Changing an antibody Fv against a Photobacterium antitoxin domain

The target is an antitoxin Xre/MbcA/ParS-like toxin-binding domain-containing protein from Photobacterium.

Target sequence: MAKSLEQANELLRSWGATIAQCNTAFPTTADQIESDTRINTLFSIQESLELLFNDAKQRQGFMTSTHKNMFDNHKPLSLIANGKLDDLIEVQRQIRSLVCI

Starting binder, numbered sequentially along each chain: VH: DVQLQESGPSLVKPSQTLSLTCSVTGDPDDNLFLSWIRKFPGNRLEYMGYVFLSVTTLYNPSLKSRISITRDTSKNQYYLDLNSVTTEDTATYYCANSPLIYWGQGTLVTVSA VL: DIVLTQSPATLSVTPGNSVSLSCRASQSVEDYLHWYQQKSHESPRLLIKAASKRVSGIPSRFSGSGSGTDFTLSINSVETEDFGMYFCQQLVQRPGTFGGGTKLEIK

Predicted structure:
């Protein structure tokens, strides 16, 4: 269950994140508890994406595209990388909801 | 703005296949999901399934052996096929796009001998 | 399947008054619950997602609360345009089942 920051960065890169986005996804001001929460949330998102898409290219395409009426019309990856924990959690909730429709 | 409209027969005989079309028009910047939902007499709603980007489909497990949801990318149309219908499949059928924000007007399909 | 029980089945209210609609789940759905409105001769529309989050464009008089098994949709100062059917839907376990609905009608 415990994943490392290195594994989280590898996951972000697999979604199409730039190095800059990987850096902003984990604010230097976050304590260990917040950083663990961010890591766990990212892997929870990946679990949902794997139920939606069989292919890594499809998952990357979803995360790097704008989706009308979802994610406040931002790319999911942009919200994940903006450094705001609430936005990361909201991306998780919206993607999880798609699996369970 | 996105507009959806269901079309197809209003009467289908038992054991036949119910086939419906959902036409999507407007500015569909991103039509992530096209879902089919039905409303039975008595106001019971049932989520039937969806197709995403013409690649991924997920179906209600109770319908999995009878349902097919597909897309014609050239016409921006989506199709529902429900095989081997019975009178219990009588319902108003809706298509909706992501994430169930825009719904079509619905079309009543009666299954009767 | 998770059963959602909505009560009351019918709720009569005079415009201007406030109401609360109940949705109860047979087992915990956490906060994965949506609320829909369907006015007469119209298609359903999503009002509240994740128990309490209003969808963009939904008037602030609509609010949702609850978690686990007990959920409430509140309408503060009901307007004439609010009459119709209200449904809840759980999204923790596929298939995403709906409640049986509450009809909100003019008193």
């Amino acid at each position: 269950m415990a994943k490392s920051l290195e594994q989280a960065n590898e996951l972000l890169r697999s979604w199409g994140a730039t190095i800059a986005q990987c850096n902003t996804a984990f604010p230097t001001t976050a304590d260990q508890i917040e950083s663990d929460t961010r890591i766990n949330t990212l892997f929870s998102i990946q679990e949902s994406l794997e139920l939606l898409f069989n292919d890594a290219k499809q998952r990357q395409g979803f995360m790097t595209s704008t989706h009308k009426n979802m994610f406040d019309n931002h790319k999911p990856l942009s919200l994940i990388a903006n450094g705001k924990l609430d936005d990361l959690i909201e991306v998780q909730r919206q993607i999880r909801s798609l699996v369970c429709i | 703005d996105v507009q959806l409209q269901e079309s197809g027969p209003s009467l289908v005989k038992p054991s036949q296949t119910l086939s419906l079309t959902c036409s999507v028009t407007g500015d569909p910047d991103d039509n992530l999901f096209l879902s089919w939902i039905r409303k039975f007499p008595g106001n019971r709603l049932e989520y039937m399934g969806y197709v995403f980007l013409s690649v991924t489909t997920l179906y209600n497990p109770s319908l999995k052996s009878r349902i097919s949801i597909t897309r014609d990318t050239s016409k921006n149309q989506y199709y529902l096929d429900l095989n081997s219908v019975t009178t219990e499949d009588t319902a108003t059928y809706y298509c909706a796009n992501s994430p169930l924000i825009y719904w079509g007007q619905g079309t009543l399909v009666t299954v009767s001998a | 399947d998770i059963v959602l029980t909505q009560s009351p089945a019918t709720l009569s209210v005079t415009p201007g008054n406030s109401v609360s609609l109940s949705c109860r789940a047979s087992q915990s759905v956490e906060d994965y619950l949506h609320w829909y409105q369907q006015k007469s001769h119209e298609s359903p529309r999503l009002l509240i997602k994740a128990a309490s989050k209003r969808v963009s464009g939904i008037p602030s008089r609509f609010s949702g609360s609850g978690s686990g098994t007990d959920f409430t949709l509140s309408i503060n100062s009901v307007e004439t345009e609010d009459f119709g059917m209200y449904f809840c839907q759980q999204l923790v376990q596929r298939p995403g089942t709906f409640g049986g609905g509450t009809k909100l009608e003019i008193k």

Every structure and outcome here is a computed prediction, not a laboratory measurement.

1. What happens to binding with VH Thr56→Ile, in CDR-H2? The starting design, our first reference, has no reliable pose, so its contacts are unknown. Prediction: It likely goes down. The variant is equally unsettled, leaving no contacts to explain why.

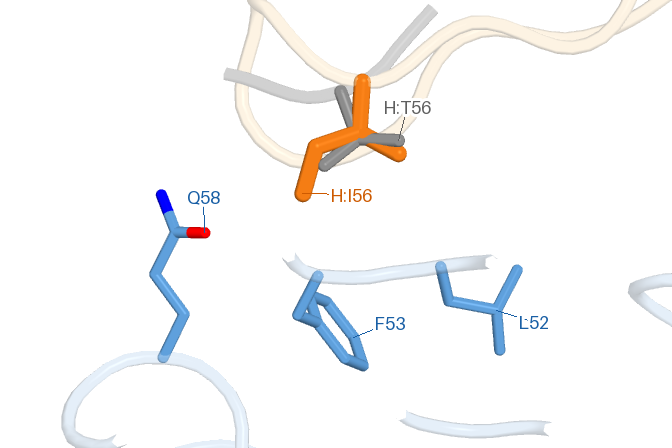
VH Thr56→Ile near target Leu52, Phe53 and Gln58, with the old side chain gray, the new orange and target residues blue. These views use one predicted model apiece and draw its polar contacts as dashes; some don't hold up in repeat predictions, and the text doesn't count them.

2. Does VL Asp31→Asn, removing a charge from CDR-L1, improve or worsen binding? The aspartate's partners are unknown. Prediction: It likely worsens it. Again no dependable pose emerges to suggest a reason.

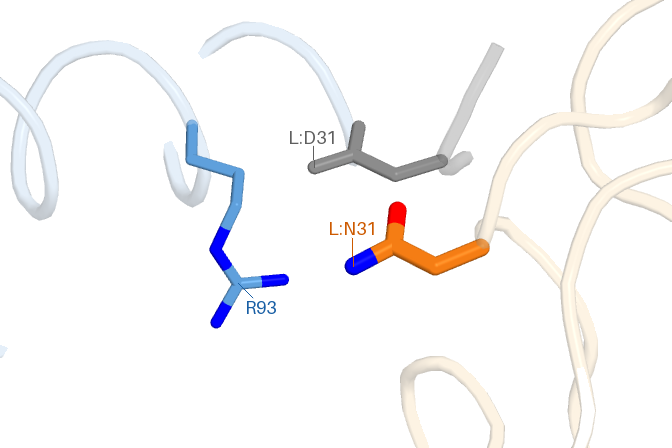
VL Asp31→Asn near target Arg93.

3. What would you anticipate from VL Val92→Asn, in CDR-L3? The valine's contacts are also unknown. Prediction: An improvement, and this becomes the reference. A pose emerges in which the asparagine makes backbone and side-chain hydrogen bonds to target Arg96. Its amide, which valine lacks, probably helps anchor the loop.

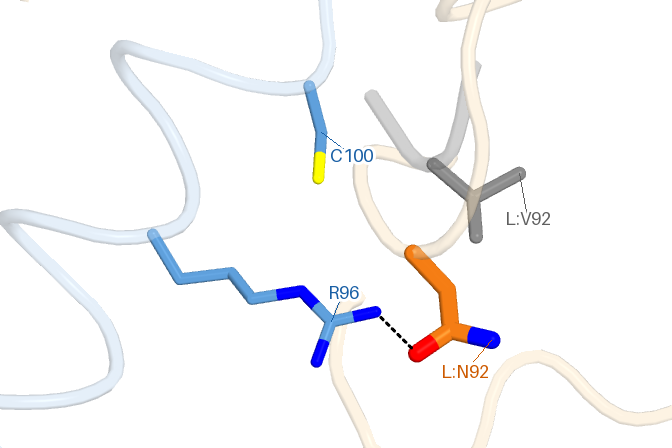
VL Val92→Asn near target Arg96 and Cys100.

4. Can you order VH Asp30→Tyr + VH Ile101→Phe + VL Ala50→Leu without losing binding? The aspartate grazes the target's His67–Met70 loop, the isoleucine rests on target Asn69, and the alanine brushes target Arg93. Prediction: Yes, binding should improve greatly, and all three are kept. The tyrosine packs against target Gly61, Phe62, Ser65 and His67, the phenylalanine stays on Asn69, and the leucine covers Arg93 and Gln94. Broader packing plausibly outweighs two hydrogen bonds lost elsewhere, though no single change can be credited.

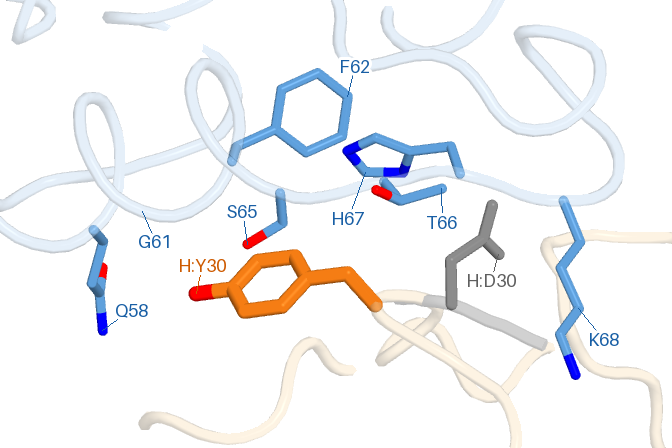
VH Asp30→Tyr near target Gly61, Phe62, Ser65 and His67.

5. True or false: VH Leu53→Gln + VL Leu91→Asn weakens binding. The VH leucine has no consistent partner; the VL leucine lies against target Ser97 and Ile101. Prediction: True, it likely weakens. The glutamine only skims target Phe53 and Gln58. The asparagine bonds to the backbone of target Ser97 but leaves Ile101, perhaps a poor trade.

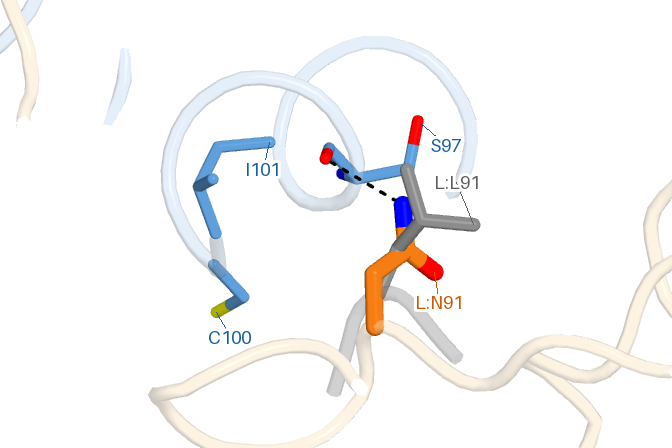
VL Leu91→Asn near target Ser97, Cys100 and Ile101.

6. Does VH Tyr30→Thr + VH Phe52→Val make the binder stick better? The tyrosine contacts target Gly61, Phe62, Ser65 and His67; the phenylalanine meets target Phe53. Prediction: Yes, binding likely improves, giving a new reference. The threonine makes no lasting contact, but the valine reaches target Leu52 and Phe53, and VH Tyr50 regains a hydrogen bond to target Leu98's backbone. A smaller side chain may let CDR-H2 seat better, and the tyrosine's packing appears dispensable.

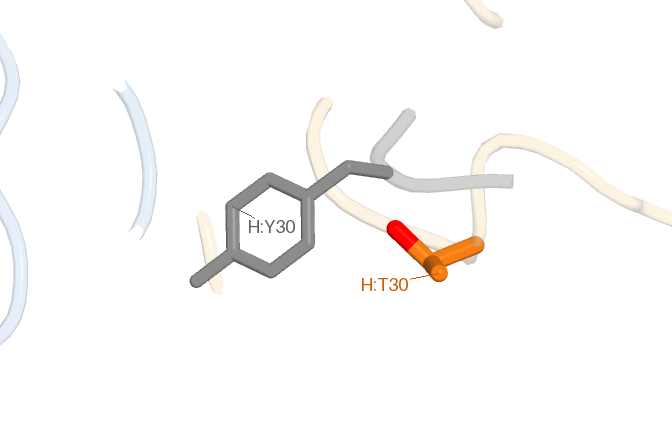
VH Tyr30→Thr, with the old binder laid onto the new pose and no target residue close enough to draw.

7. What happens to binding with VH Pro99→Leu? This CDR-H3 proline sits against target Leu98 and Ile101. Prediction: It likely goes down. The leucine keeps Leu98 and exchanges Ile101 for Met70. Losing proline's rigidity may cost more than this loop gains, but the contacts do not settle it.

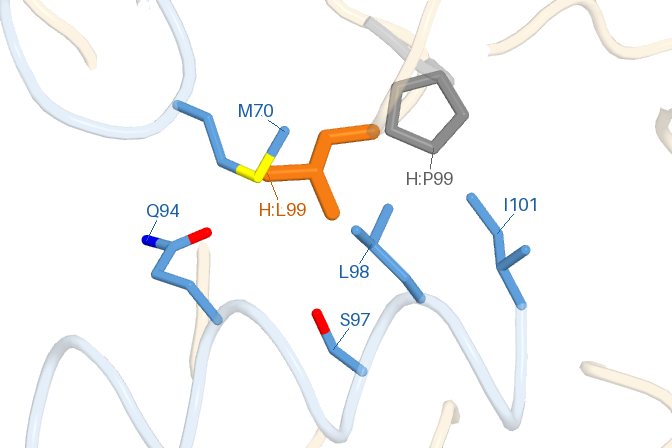
VH Pro99→Leu near target Met70, Leu98 and Ile101, with the old binder laid onto the new pose.

8. Does VL Leu91→Asn alone improve or worsen binding? The leucine still contacts target Ser97 and Ile101. Prediction: It likely worsens it sharply. The asparagine bonds to Ser97's backbone and touches target Cys100, but both it and VH Leu100 lose Ile101. New hydrogen bonds apparently cannot replace hydrophobic cover for that isoleucine.

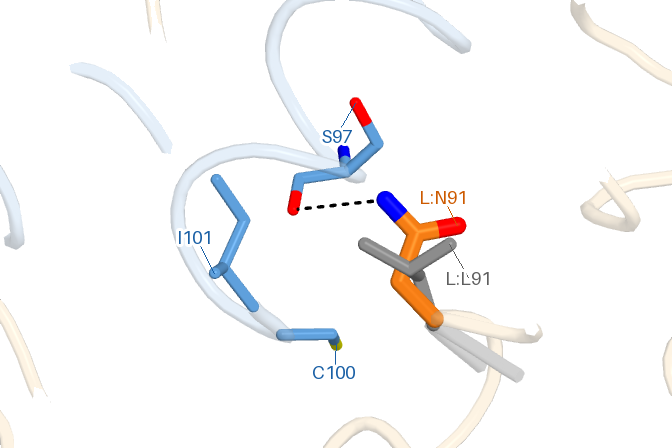
VL Leu91→Asn near target Ser97, Cys100 and Ile101.

9. What would you anticipate from VH Thr30→Tyr + VL Leu91→Asn + VL Arg94→Pro? The threonine has no regular partner, the leucine meets target Ser97 and Ile101, and the arginine lies on target Cys100. Prediction: A steep decline. The tyrosine finds target His67 and the proline keeps Cys100, but the asparagine again gives up Ile101, which round 8 suggests is damage enough.

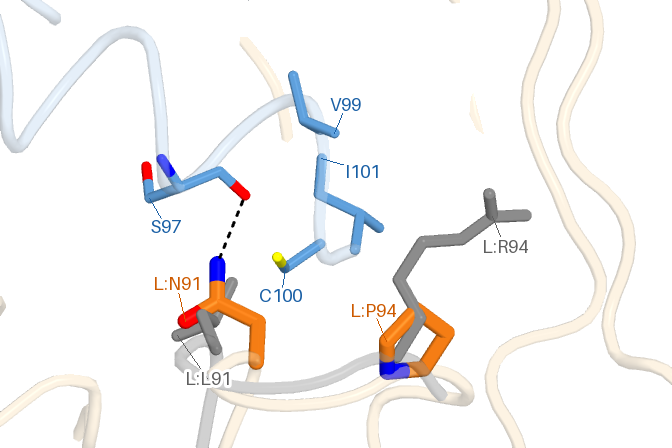
VL Leu91→Asn + VL Arg94→Pro near target Ser97, Cys100 and Ile101.

10. Can you order VH Tyr50→Arg + VL Leu91→Phe + VL Pro95→Tyr without losing binding? The tyrosine contacts target Leu52 and Ile101 and bonds to Leu98's backbone. The leucine touches target Ser97 and Ile101; the proline grazes Cys100 and Ile101. Prediction: No, binding likely plummets. No reliable pose survives. A charge and two new rings may be too much for the hydrophobic space around Ile101.

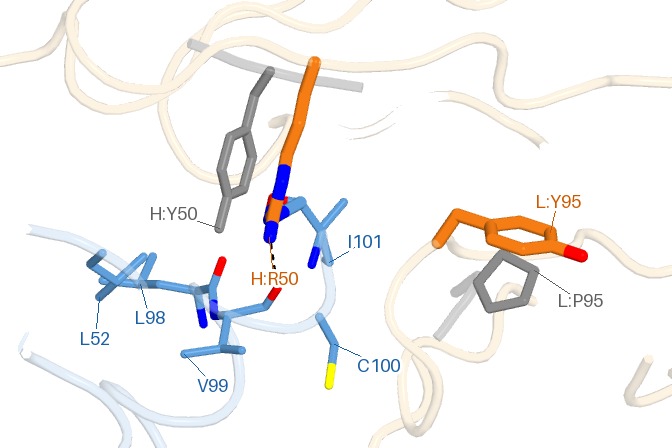
VH Tyr50→Arg + VL Pro95→Tyr near target Leu52, Leu98 and Ile101.

11. True or false: VH Leu32→Ser + VL Tyr32→Glu + VL Gln93→Tyr weakens binding. The leucine contacts target Phe62, the tyrosine spans target Arg93, Arg96 and Ser97, and the glutamine brushes target Cys100. Prediction: True, it likely weakens. The glutamate forms a salt bridge with Arg93 and bonds to Ser97, but leaves Arg96. The serine loses Phe62, and the new tyrosine adds little. Exposed charge pairs may not repay the lost packing.

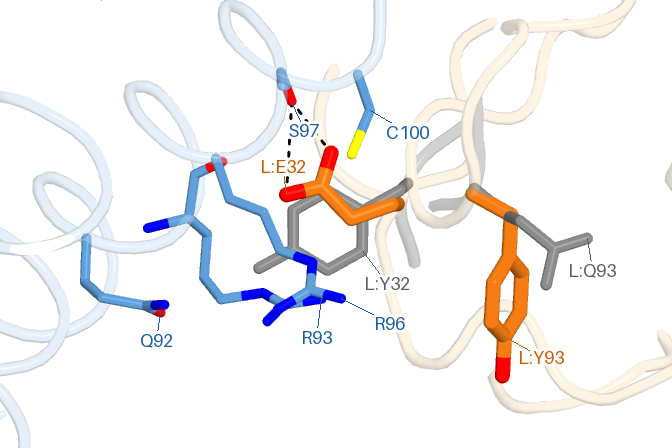
VL Tyr32→Glu + VL Gln93→Tyr near target Arg93, Arg96, Ser97 and Cys100.

12. Does VH Val55→Asn + VH Tyr102→Gln + VL Asn92→Glu make the binder stick better? The valine skims target Asn54, the tyrosine packs against and bonds to target Asn69, and the asparagine holds target Arg96. Prediction: No, binding likely gets much worse. The glutamate makes a salt bridge with Arg96, but both new VH residues disengage, and VH Tyr50 loses target Leu98 and Ile101. The weakened VH grip probably dominates.

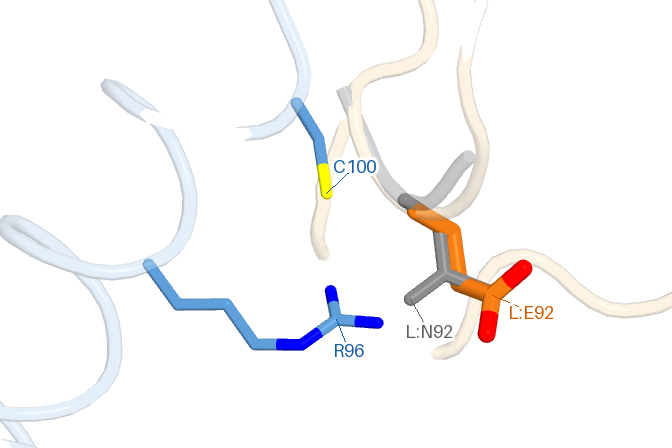
VL Asn92→Glu near target Arg96 and Cys100.

13. What happens to binding with VH Thr56→Val + VH Leu58→Tyr + VL Pro95→Arg? The threonine bonds to target Leu52's backbone, the leucine has no steady partner, and the proline grazes target Cys100 and Ile101. Prediction: It likely goes down. The valine packs on Leu52 but has no hydroxyl for the bond, and the other two gain nothing. That loss, with VH Tyr50's bond to target Leu98, may explain it.

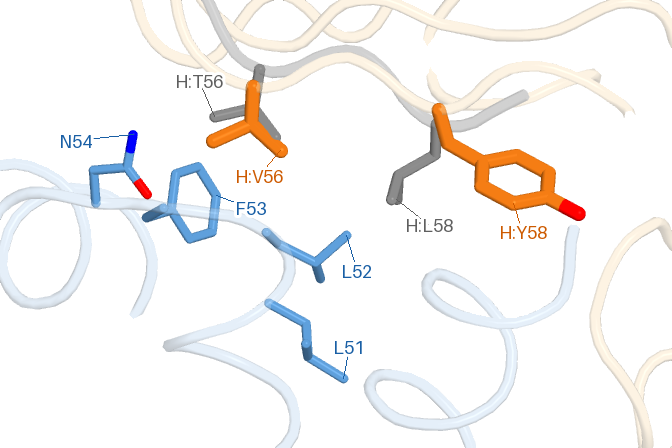
VH Thr56→Val + VH Leu58→Tyr near target Leu51, Leu52 and Phe53.

14. Does VH Asp29→Trp + VH Tyr102→Asp + VL Gly96→Phe improve or worsen binding? The aspartate bonds to target Asn69 and Lys68's backbone, the tyrosine also holds Asn69, and the glycine brushes target Cys100 and Ile101. Prediction: It likely worsens it greatly. The pose becomes unreliable, possibly because Asn69 loses two partners while a ring crowds the target's C-terminus.

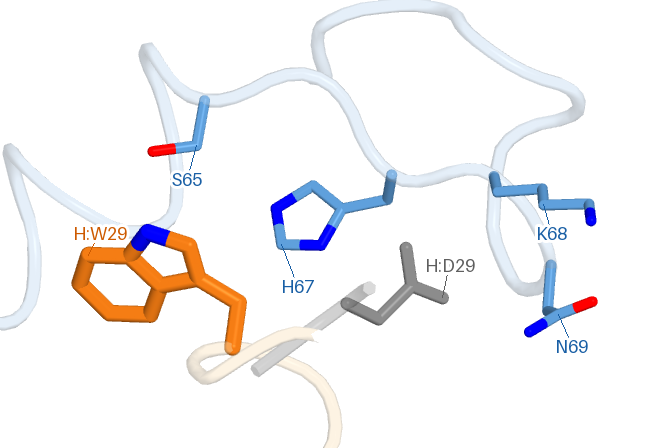
VH Asp29→Trp near target His67, Lys68 and Asn69, with the variant laid onto the earlier design's pose.

15. What would you anticipate from VH Thr56→Leu + VL Lys53→Tyr + VL Gln93→Ile? The threonine bonds to target Leu52's backbone, the lysine lies against target Glu90, and the glutamine skims target Cys100. Prediction: A decline. All three keep their neighbors, but the leucine cannot make the hydrogen bond and the tyrosine offers Glu90 no positive charge. Either loss could be responsible.

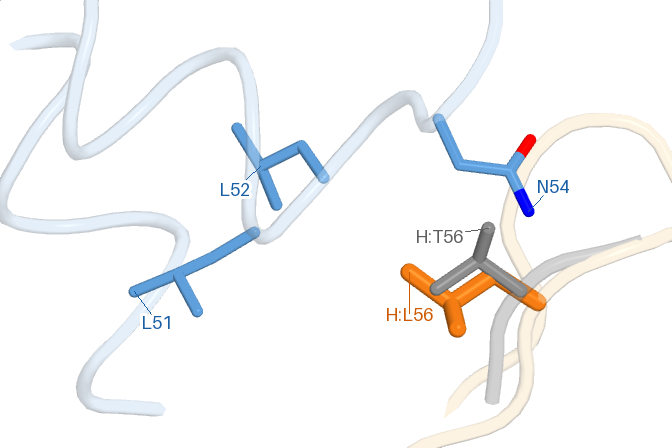
VH Thr56→Leu near target Leu51, Leu52 and Asn54.

16. Can you order VH Leu58→Val + VL Lys49→Gln + VL Lys53→Leu without losing binding? The leucine lacks a regular partner, framework VL Lys49 bonds to the backbone of target Asn69 and Met70, and VL Lys53 meets target Glu90. Prediction: No, binding likely drops. The valine and glutamine make no lasting contact, and the new leucine only grazes target Glu90 and Arg93. Lysines probably suit this patch of backbone carbonyls and acid.

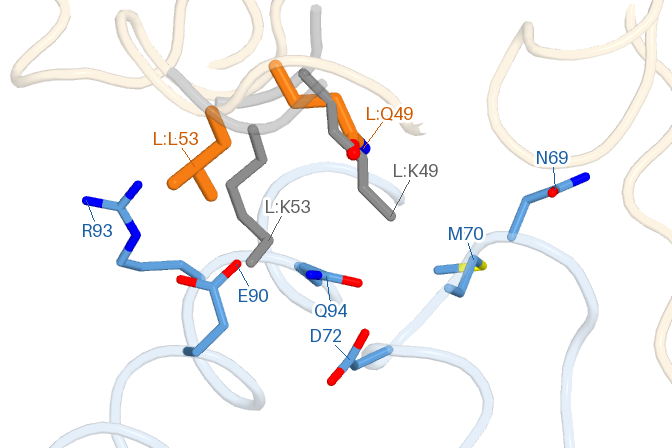
VL Lys49→Gln + VL Lys53→Leu near target Asn69, Met70 and Glu90.

17. True or false: VH Leu32→Pro + VH Val52→Leu + VH Pro99→Leu weakens binding. The leucine contacts target Phe62, the valine target Leu52 and Phe53, and the proline target Leu98 and Ile101. Prediction: False, it likely strengthens, and this becomes the reference. VH Pro32 disengages and VH Leu52 keeps only Phe53, but VH Leu99 now spans target Met70, Gln94, Ser97 and Leu98. VH Asn97 replaces VH Tyr102 in bonding to target Asn69, and VL Lys49 pairs with target Glu90. Since VH Pro99→Leu fared worse alone, its companions may help it settle.

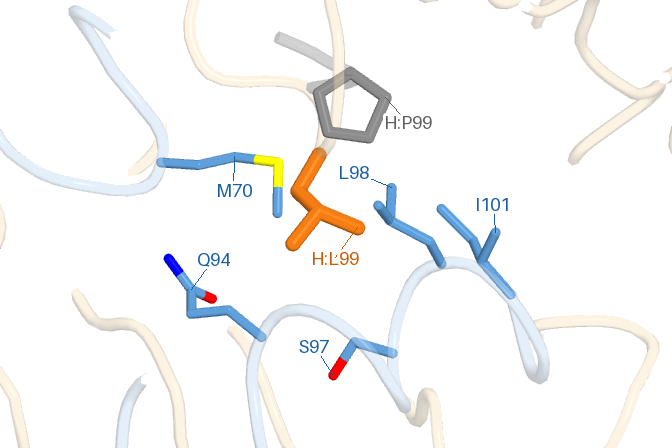
VH Pro99→Leu near target Met70, Gln94, Ser97 and Leu98, with the old binder laid onto the new pose.

18. Does VH Leu58→Phe + VH Ser98→Pro + VL Tyr32→Met make the binder stick better? The leucine now contacts target Val99, the serine brushes target Met70, and the tyrosine lies against target Arg93 and Arg96, bonding to Arg93. Prediction: No, binding likely gets much worse. The methionine packs but loses the hydrogen bond, and both new VH residues barely reach the target. VH Tyr50 and VH Asn97 lose their bonds too, perhaps because proline distorts CDR-H3.

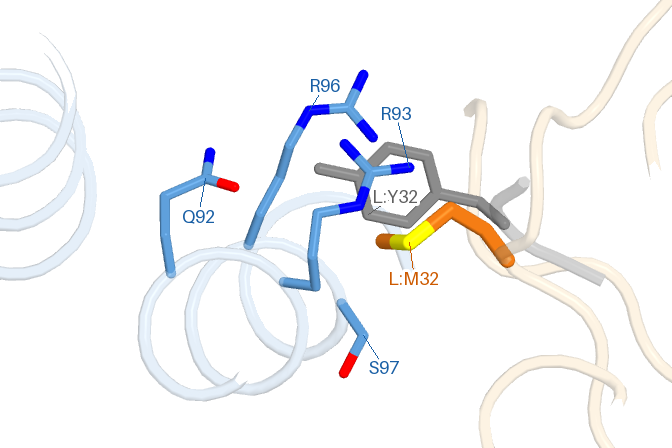
VL Tyr32→Met near target Arg93, Arg96 and Ser97.

The best design comes from round 17, with a confidently modelled interface and far better predicted binding than the start. It carries VH Thr30, Pro32, Leu52, Leu99 and Phe101, plus VL Leu50 and Asn92.

Final sequence: VH: DVQLQESGPSLVKPSQTLSLTCSVTGDPDTNPFLSWIRKFPGNRLEYMGYVLLSVTTLYNPSLKSRISITRDTSKNQYYLDLNSVTTEDTATYYCANSLLFYWGQGTLVTVSA VL: DIVLTQSPATLSVTPGNSVSLSCRASQSVEDYLHWYQQKSHESPRLLIKLASKRVSGIPSRFSGSGSGTDFTLSINSVETEDFGMYFCQQLNQRPGTFGGGTKLEIK

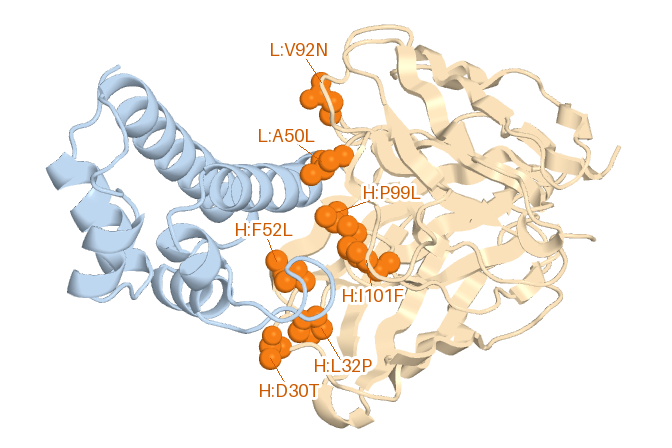
The final complex, with the target pale blue, the binder pale orange and side chains that differ from the start as orange spheres.

The predictions favor hydrophobic cover for the target's last helix and terminal Ile101, supplied by VL Leu91, VH Tyr50, VH Leu100 and, with its companion changes, VH Leu99. They favor hydrogen bonds from VL Asn92 to target Arg96, VL Tyr32 to target Arg93, and VH Tyr50 and VH Thr56 to the target backbone. Aromatic VH Phe101 and VH Tyr102 suit target Asn69, an aliphatic residue at VH 52 suits target Phe53, and lysines at VL 49 and 53 suit target Glu90.

The clearest thing to avoid is asparagine at VL 91. With less certainty, since these changes mostly came in groups, the predictions also disfavor nonpolar replacements for VH Thr56, crowding around target Ile101, and giving up aromatic packing for salt bridges.